Student: The target is a mannitol dehydrogenase C-terminal domain-containing protein from Actinomadura, with this sequence: MAGEPPEEVRGIAAAAVGTADLDRAVADADLIVLSAGEGKVAEVARHLVPGLAARRGRPLDVWVVGNADCARRVRGALAGTAEARGTALPPLGVAGAVARVAVSRGSWHEPGVPEFVGDAARRLDVDALPLRLAPPALPGVHTTREFGARLREKLFVFNTGHAFTAYLGWLRGHRTIDTAIRDPFVRPVVTGALLAARRAVLAAYPCLCPGAPWTRRTR

The starting minibinder is: KIKILFVFNFSDEEFVFELDSENGEGFFIILLLIIFIQESEDFKGNEEIRKRLIEFIEEILKKHKDDFSEEQIEFLRKILDFLKGKS

This is the structural model for those sequences.
């Protein structure tokens, strides 16, 4: 062969669920990344069952990305659907994953947003405990045995910053978060609230502190 | 090579992206797009999130088009049209 084949990125557009294309993709996947809202994640997971059954026992990890603990819902939905259909599932590592690339504070934030909110713009923390396979080496992806703490850190800090900016902006007459965060009254209050939220999370979960003895020992 | 299947929902529809990569290139671009789409839906009516997602997709179409298949580009254009129809 004269050269390396190019990287291939393929999509299956808004296809009807239960299609043979979806089942084949699920049967052939080395990893599934599932992302859906807490109210919809079980329904989305249910559609994976035919393809999972077609794996004939080959194990697979499923990373469930979200701001809530959706992994338990996915595990329940997969097990319940497989039982109702009389099908066997392969060994599955259904692991929660928390992205630190939230829209309101990632690469899109205005200058002056506190660094701890925006500085980890490309990070995914995956729960190590339920995994069945060695995770692939993907830049910015980290496994953690402290998933509950990481999830609470993300939810508390994200919700605090977003809610404060929206509420204070509304009180100051702003219609968008972009204009609200530029208000010289709103920005210092939001910044202070985010710093206080981070301090509260680190006090509740010392394992998240940079340089803590247990974080250094995990290397 | 690793075959990563992204499964997500948007506007009561389900979408699947298949990434076939040696080094995980494109992983975070796809993940970022999915998160933006879903955050936009969760905060429906939030003009700033909609604006930022439009800018992100437009940047992909302008500077990163070669990292995506034509099918994926068409999907991005459909999302962009949907978001702009609300402007």
């Amino acid at each position: 062969m004269a050269g390396e084949p190019p990287e291939e990125v393929r999509g299956i557009a808004a296809a009807a669920v239960g299609t043979a294309d979806l089942d084949r993709a699920v049967a052939d996947a080395d990893l599934i990344v599932l992302s859906a809202g807490e109210g919809k994640v079980a329904e989305v997971a249910r559609h994976l069952v035919p393809g999972l059954a077609a794996r004939r026992g080959r194990p697979l990890d499923v990373w469930v990305v979200g701001n809530a603990d959706c992994a338990r819902r996915v595990r329940g939905a997969l097990a319940g659907t497989a039982e109702a259909r009389g099908t066997a599932l392969p060994p599955l590592g259904v692991a929660g994953a928390v992205a630190r690339v939230a829209v309101s504070r990632g690469s899109w934030h205005e200058p002056g947003v506190p660094e701890f909110v925006g500085d980890a713009a490309r990070r995914l923390d995956v729960d190590a405990l339920p995994l069945r396979l060695a995770p692939p080496a993907l830049p910015g992806v980290h496994t953690t045995r402290e998933f509950g703490a990481r999830l609470r850190e993300k939810l508390f800090v994200f919700n605090t910053g977003h809610a404060f900016t929206a509420y204070l902006g509304w009180l100051r007459g702003h219609r968008t978060i972009d204009t609200a965060i530029r208000d010289p009254f709103v920005r210092p209050v939001v910044t202070g609230a985010l710093l206080a939220a981070r301090r509260a999370v680190l006090a509740a979960y010392p394992c998240l502190c940079p340089g803590a003895p247990w974080t250094r020992r995990t290397r | 090579k690793i075959k990563i299947l992204f499964v997500f929902n948007f506007s009561d529809e389900e979408f699947v992206f298949e990434l076939d990569s040696e080094n995980g290139e494109g992983f975070f671009i796809i993940l970022l797009l999915i998160i933006f789409i879903q955050e936009s839906e969760d905060f429906k009516g939030n003009e700033e999130i909609r604006k930022r997602l439009i800018e992100f997709i437009e940047e992909i179409l302008k500077k990163h088009k070669d990292d995506f298949s034509e099918e994926q580009i068409e999907f991005l254009r459909k999302i962009l049209d949907f978001l702009k129809g609300k402007s």

Where do they meet?

Tutor: The binder's first strand pairs with the target's strand at L31 to S35. Its second strand runs along the target's N-terminal stretch, and its first helix lies against target W63, L124 and L138. All structures and binding effects here come from prediction, not measurement. We compare each mutant of the binder with the reference, the best design so far.

Student: Is E14->W + G24->K beneficial, detrimental or neutral?

Tutor: Neutral, by prediction. In the second strand, W14 removes a negative charge near target E43, hydrogen bonds to it and extends packing to target A36 and K40. Loop residue K24 reaches the backbone of target A137. The pose shifts and other contacts go, which may cancel the gains. We keep the starting design.

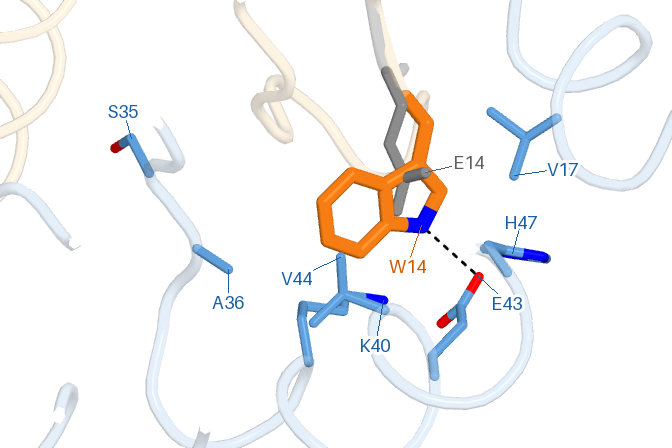
E14->W near target K40, E43, V44 and H47, with the old side chain gray, the new one orange and target residues blue. These views use one predicted model apiece and draw its polar contacts as dashes; a bond that most other predictions lack is treated as absent in the text.

Student: Does F28->M + K78->Y improve recognition of the target?

Tutor: Yes, predicted recognition improves, and this becomes the reference. In the first helix, F28 lay across target R122 to L124 and P139 to V141, whereas M28 touches just R122, R123 and G140. A flexible chain may fit more comfortably than a ring. Position 78, in the third helix, has no lasting contact either way, but neither change is tested alone.

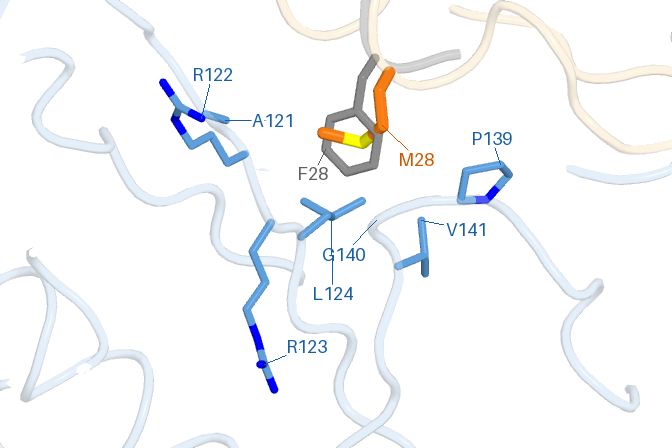
F28->M beside target R122, R123, L124 and G140.

Student: What happens to binding with L5->A + I29->D + Q38->N?

Tutor: Predicted binding stays level, so the reference stands. A5 gives up packing on target A25, V26 and I32 but keeps the strand's backbone hydrogen bonds. In the first helix, D29 gains a salt bridge to target R122, and the shorter N38 retains a hydrogen bond to target S35. Gains and losses may balance.

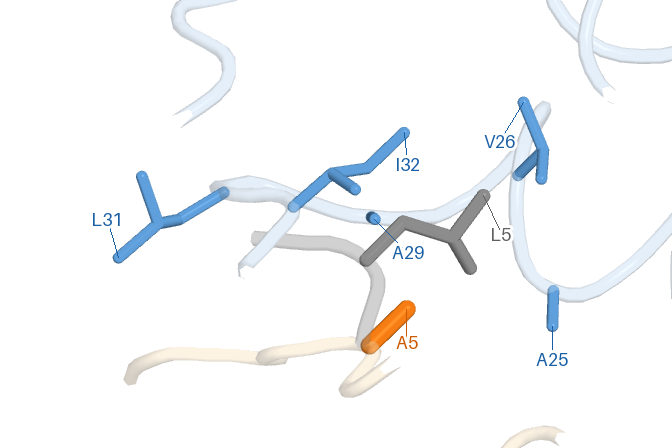
L5->A facing target A25, V26 and I32.

Student: Where does K1->N + F17->Y land relative to the reference?

Tutor: On par in the prediction, so neither is kept. The binder's first residue only grazes target D30 in both forms. Second-strand F17 brushed target I12 and A13, and Y17 has no regular partner, so there is apparently little to lose.

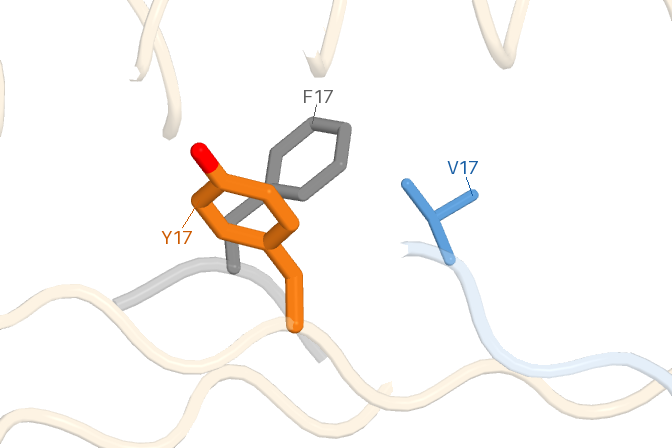
F17->Y near target V17, with the old binder overlaid on the new pose.

Student: How would you rate E18->V + F68->W?

Tutor: Most likely neutral for predicted binding, and we leave both behind. V18 preserves the second strand's backbone hydrogen bond to target A13, which needs no particular side chain. The loop's W68 loses the contact F68 had with target I12, at no evident cost.

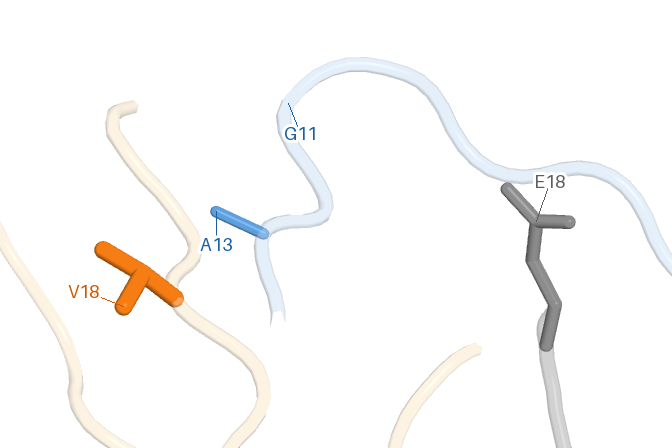
E18->V near target G11 and A13, with the old binder overlaid on the new pose.

Student: Which label fits E71->K?

Tutor: Neutral, as modelled, so it is not adopted. In the reference this third-helix position has no persistent target contact, and reversing its charge creates none.

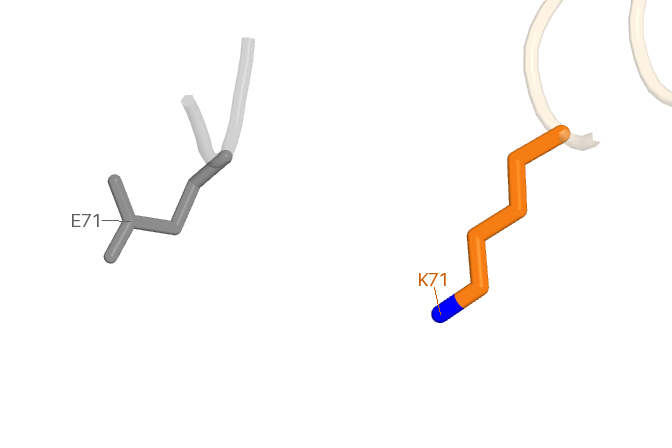
E71->K, with the old binder overlaid on the new pose and no target residue close enough to draw.

Student: Is recognition better with E14->K + F27->G + D67->Y?

Tutor: No, predicted recognition worsens, and we discard the mutant. K14 forms a salt bridge with target E43, though it loses the hydrogen bond to target H47. G27 strips away a first-helix ring that nestled among target V33, W63, L124, L138 and V141. Position 67 merely loses a glancing touch on target R10. The vacated hydrophobic pocket is my main suspect, though the changes come together.

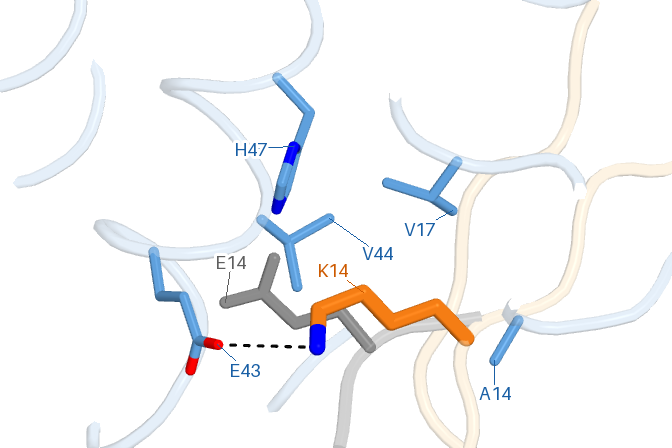
E14->K beside target E43, V44 and H47.

Student: What does F27->V do to binding?

Tutor: Predicted binding deteriorates, so F27 stays. Valine is hydrophobic but makes no consistent contact with that pocket, and binder L31 loses target L124, as in the glycine mutant. This single change suggests the pocket needs a side chain with size and reach.

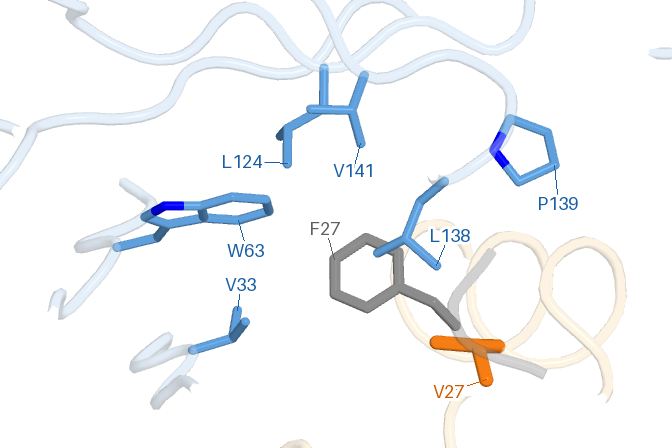
F27->V at the pocket of target V33, W63, L124, L138 and V141.

Student: Where does L32->F fall?

Tutor: Level with the reference in the prediction, and it is not kept. L32, in the first helix, had no stable contact, while F32 lies against target A99 to V101, R122, A163 and Y167. The contacts do not explain why this brings no gain.

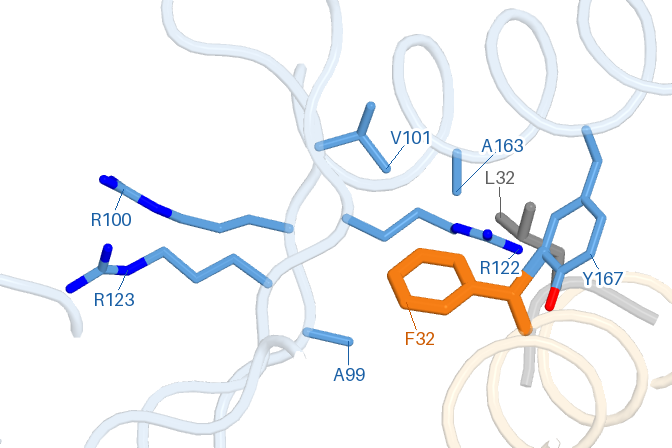
L32->F near target A99, V101, R122 and Y167, with the old binder overlaid on the new pose.

Student: What is your rating of I34->L + F36->L + R52->K?

Tutor: Most likely harmful to predicted binding, so we drop it. In the first helix, L34 loses a faint contact with target S35 and L36 gains one with target F116. In the second, K52 no longer skims target S104. Such marginal contacts hardly explain the result, so altered packing within the binder is a possibility.

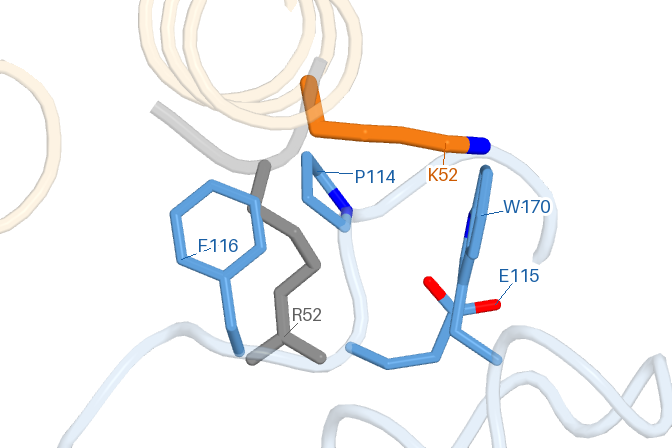
R52->K near target E115, F116 and W170, with the old binder overlaid on the new pose.

Student: How would you classify V16->W + E18->I?

Tutor: Strongly detrimental in the prediction, and neither carries forward. V16 rested on target A15, and the bulky W16 covers A14 too. I18 touches target I12 but loses the backbone bond to A13, while binder E14 loses target V17 and V44. The second strand seems displaced. Valine at 18 was tolerated, which casts suspicion on the tryptophan without isolating it.

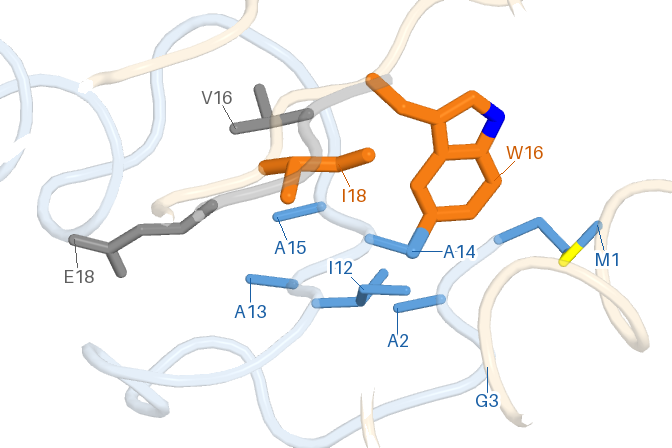
V16->W + E18->I near target I12 to A15, with the old binder overlaid on the new pose.

Student: Does L5->A + Q38->N + R77->Y help recognition?

Tutor: Yes, predicted recognition improves, giving a new reference. A5 keeps its backbone bonds and, of leucine's packing partners, only target A25. N38 moves from target S35 to pack on A36 and hydrogen bond to the G37 backbone. Binder V7 gains target L22, perhaps because the smaller residues let the pose resettle. Position 77, in the third helix, touches the target in neither form. The first two changes were neutral alongside I29->D, so either D29 masked a benefit or Y77 helps indirectly.

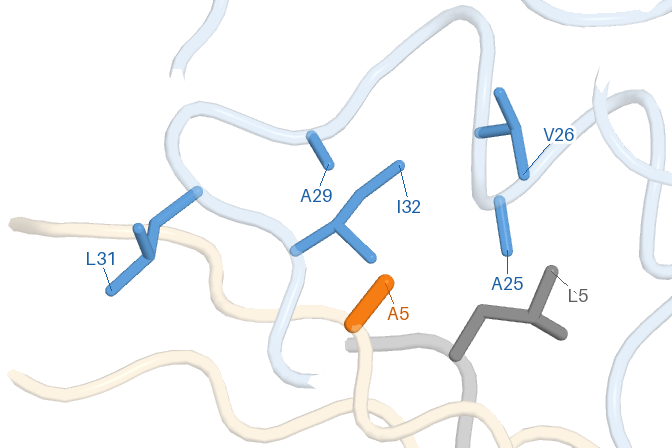
L5->A near target A25, L31 and I32.

Student: How does binding respond to F15->W + E18->Y?

Tutor: Predicted binding deteriorates sharply, so we keep the reference. There, E18 now forms a salt bridge with target R24. Y18 trades it for contacts with target A25 and A29, while W15 leaves target A16 and T19 for A14. Binder E14 also loses its hydrogen bond to target H47. Lost charge pairing and extra bulk on this strand could both contribute.

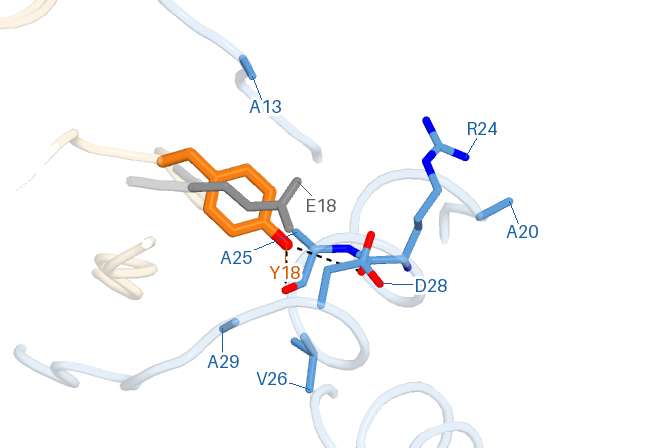
E18->Y beside target R24, A25 and A29.

Student: Where does F6->Y land?

Tutor: Far below the reference in the prediction, so F6 stays. This first-strand ring packs on target V33, which Y6 scarcely reaches. The pose shifts, separating binder V7 from target L22 and binder E18 from target R24. The added hydroxyl probably fits poorly in a tight, nonpolar space.

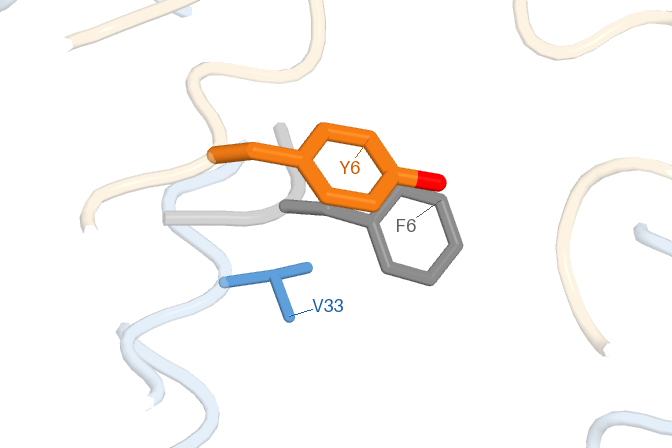
F6->Y beside target V33, with the old binder overlaid on the new pose.

Student: How do you rate E14->D?

Tutor: Most likely beneficial for predicted binding, and it becomes the reference. D14 retains the packing on target V44 and H47 and the hydrogen bond to H47, but its charge no longer sits close to target E43. Less repulsion is a plausible reason. Tryptophan and lysine also removed that repulsion without a gain, but they lacked the H47 bond and came with other changes.

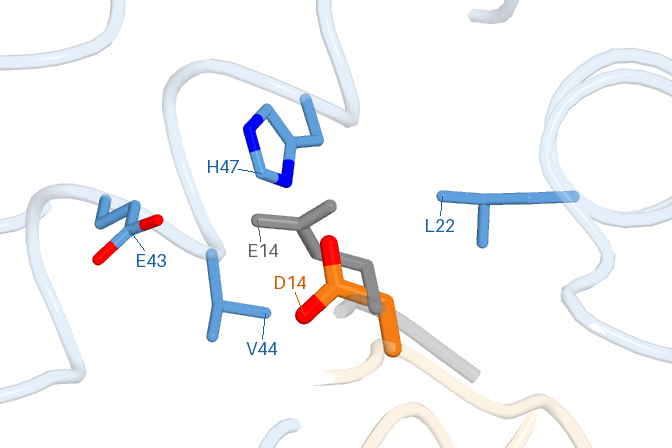
E14->D beside target E43, V44 and H47.

Student: What label does I4->M + M28->Y + Y78->M get?

Tutor: Detrimental, by prediction, so none is kept. First-strand M4 touches target L31 and L138 as isoleucine did, and M78 gains target I12. Y28 loses target P139 but hydrogen bonds to the backbone of target L124 and G140. Meanwhile binder F27 loses target V33 and W63. The new ring may pull its neighbor partly out of the pocket, though any of the changes could be responsible.

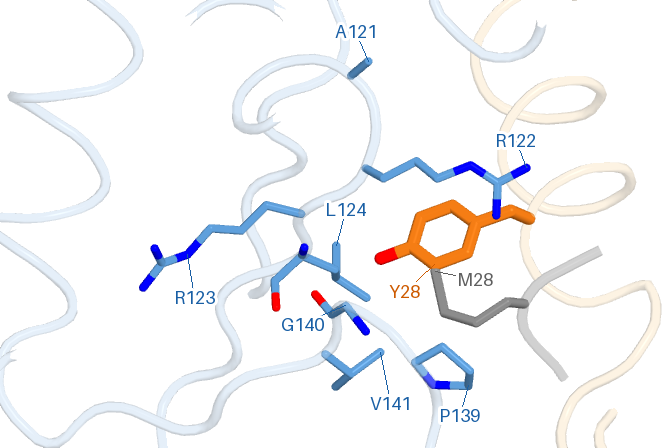
M28->Y near target R122, L124, P139 and G140.

Student: Does I2->R + E39->S + E48->P improve recognition?

Tutor: No, predicted recognition worsens, and the reference holds. First-strand R2 still packs on target D30 and P136 and adds a hydrogen bond to the backbone of target A134. Position 39 has no firm contact either way. P48 removes a salt bridge to target R182 and puts proline in the second helix, which it may distort. Binder F27 again loses target W63.

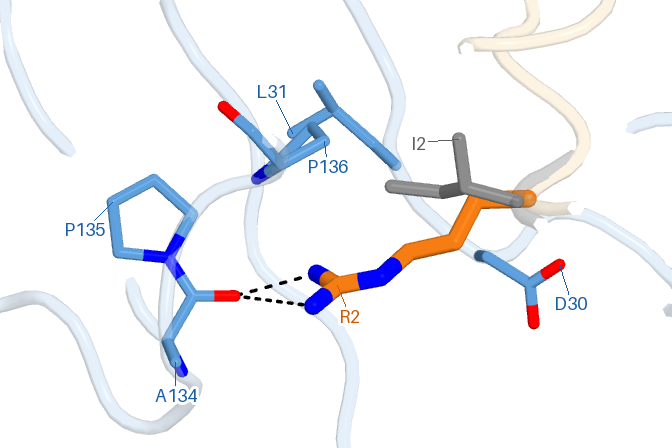
I2->R beside target D30, A134 and P136.

Student: Which design is best overall?

Tutor: The one carrying L5->A + E14->D + F28->M + Q38->N + R77->Y + K78->Y. It is predicted to bind far better than the start, with a confidently modelled interface. Its sequence is: KIKIAFVFNFSDEDFVFELDSENGEGFMIILLLIIFINESEDFKGNEEIRKRLIEFIEEILKKHKDDFSEEQIEFLYYILDFLKGKS

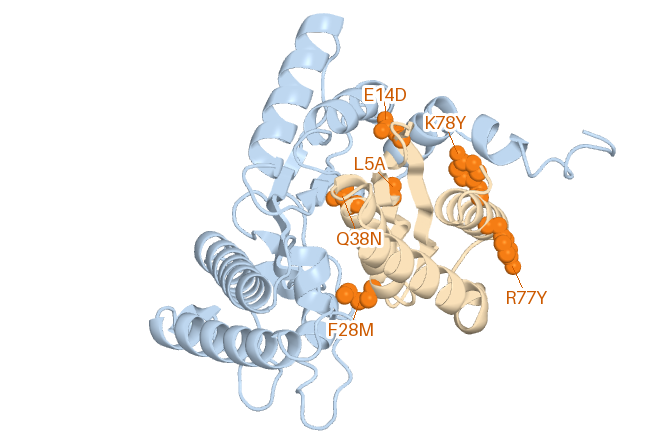
The final complex, with the target pale blue, the binder pale orange and side chains that differ from the start as orange spheres.

Student: So what does this target want from a binder?

Tutor: The predictions favor backbone pairing of binder positions 3, 5 and 7 with the target's strand, where alanine suffices at 5. They favor phenylalanine at 6 against target V33, and a large hydrophobic side chain at 27 in the pocket around target W63. At 14 they favor a short acid that bonds to target H47 while avoiding E43.

From combined changes, they more tentatively favor methionine at 28, asparagine at 38, and glutamates at 18 and 48 opposite target R24 and R182. They argue against a hydroxyl at 6, a small residue at 27 and, less certainly, tryptophan at 15 or 16 and proline at 48. Extra contacts alone are no assurance of better predicted binding.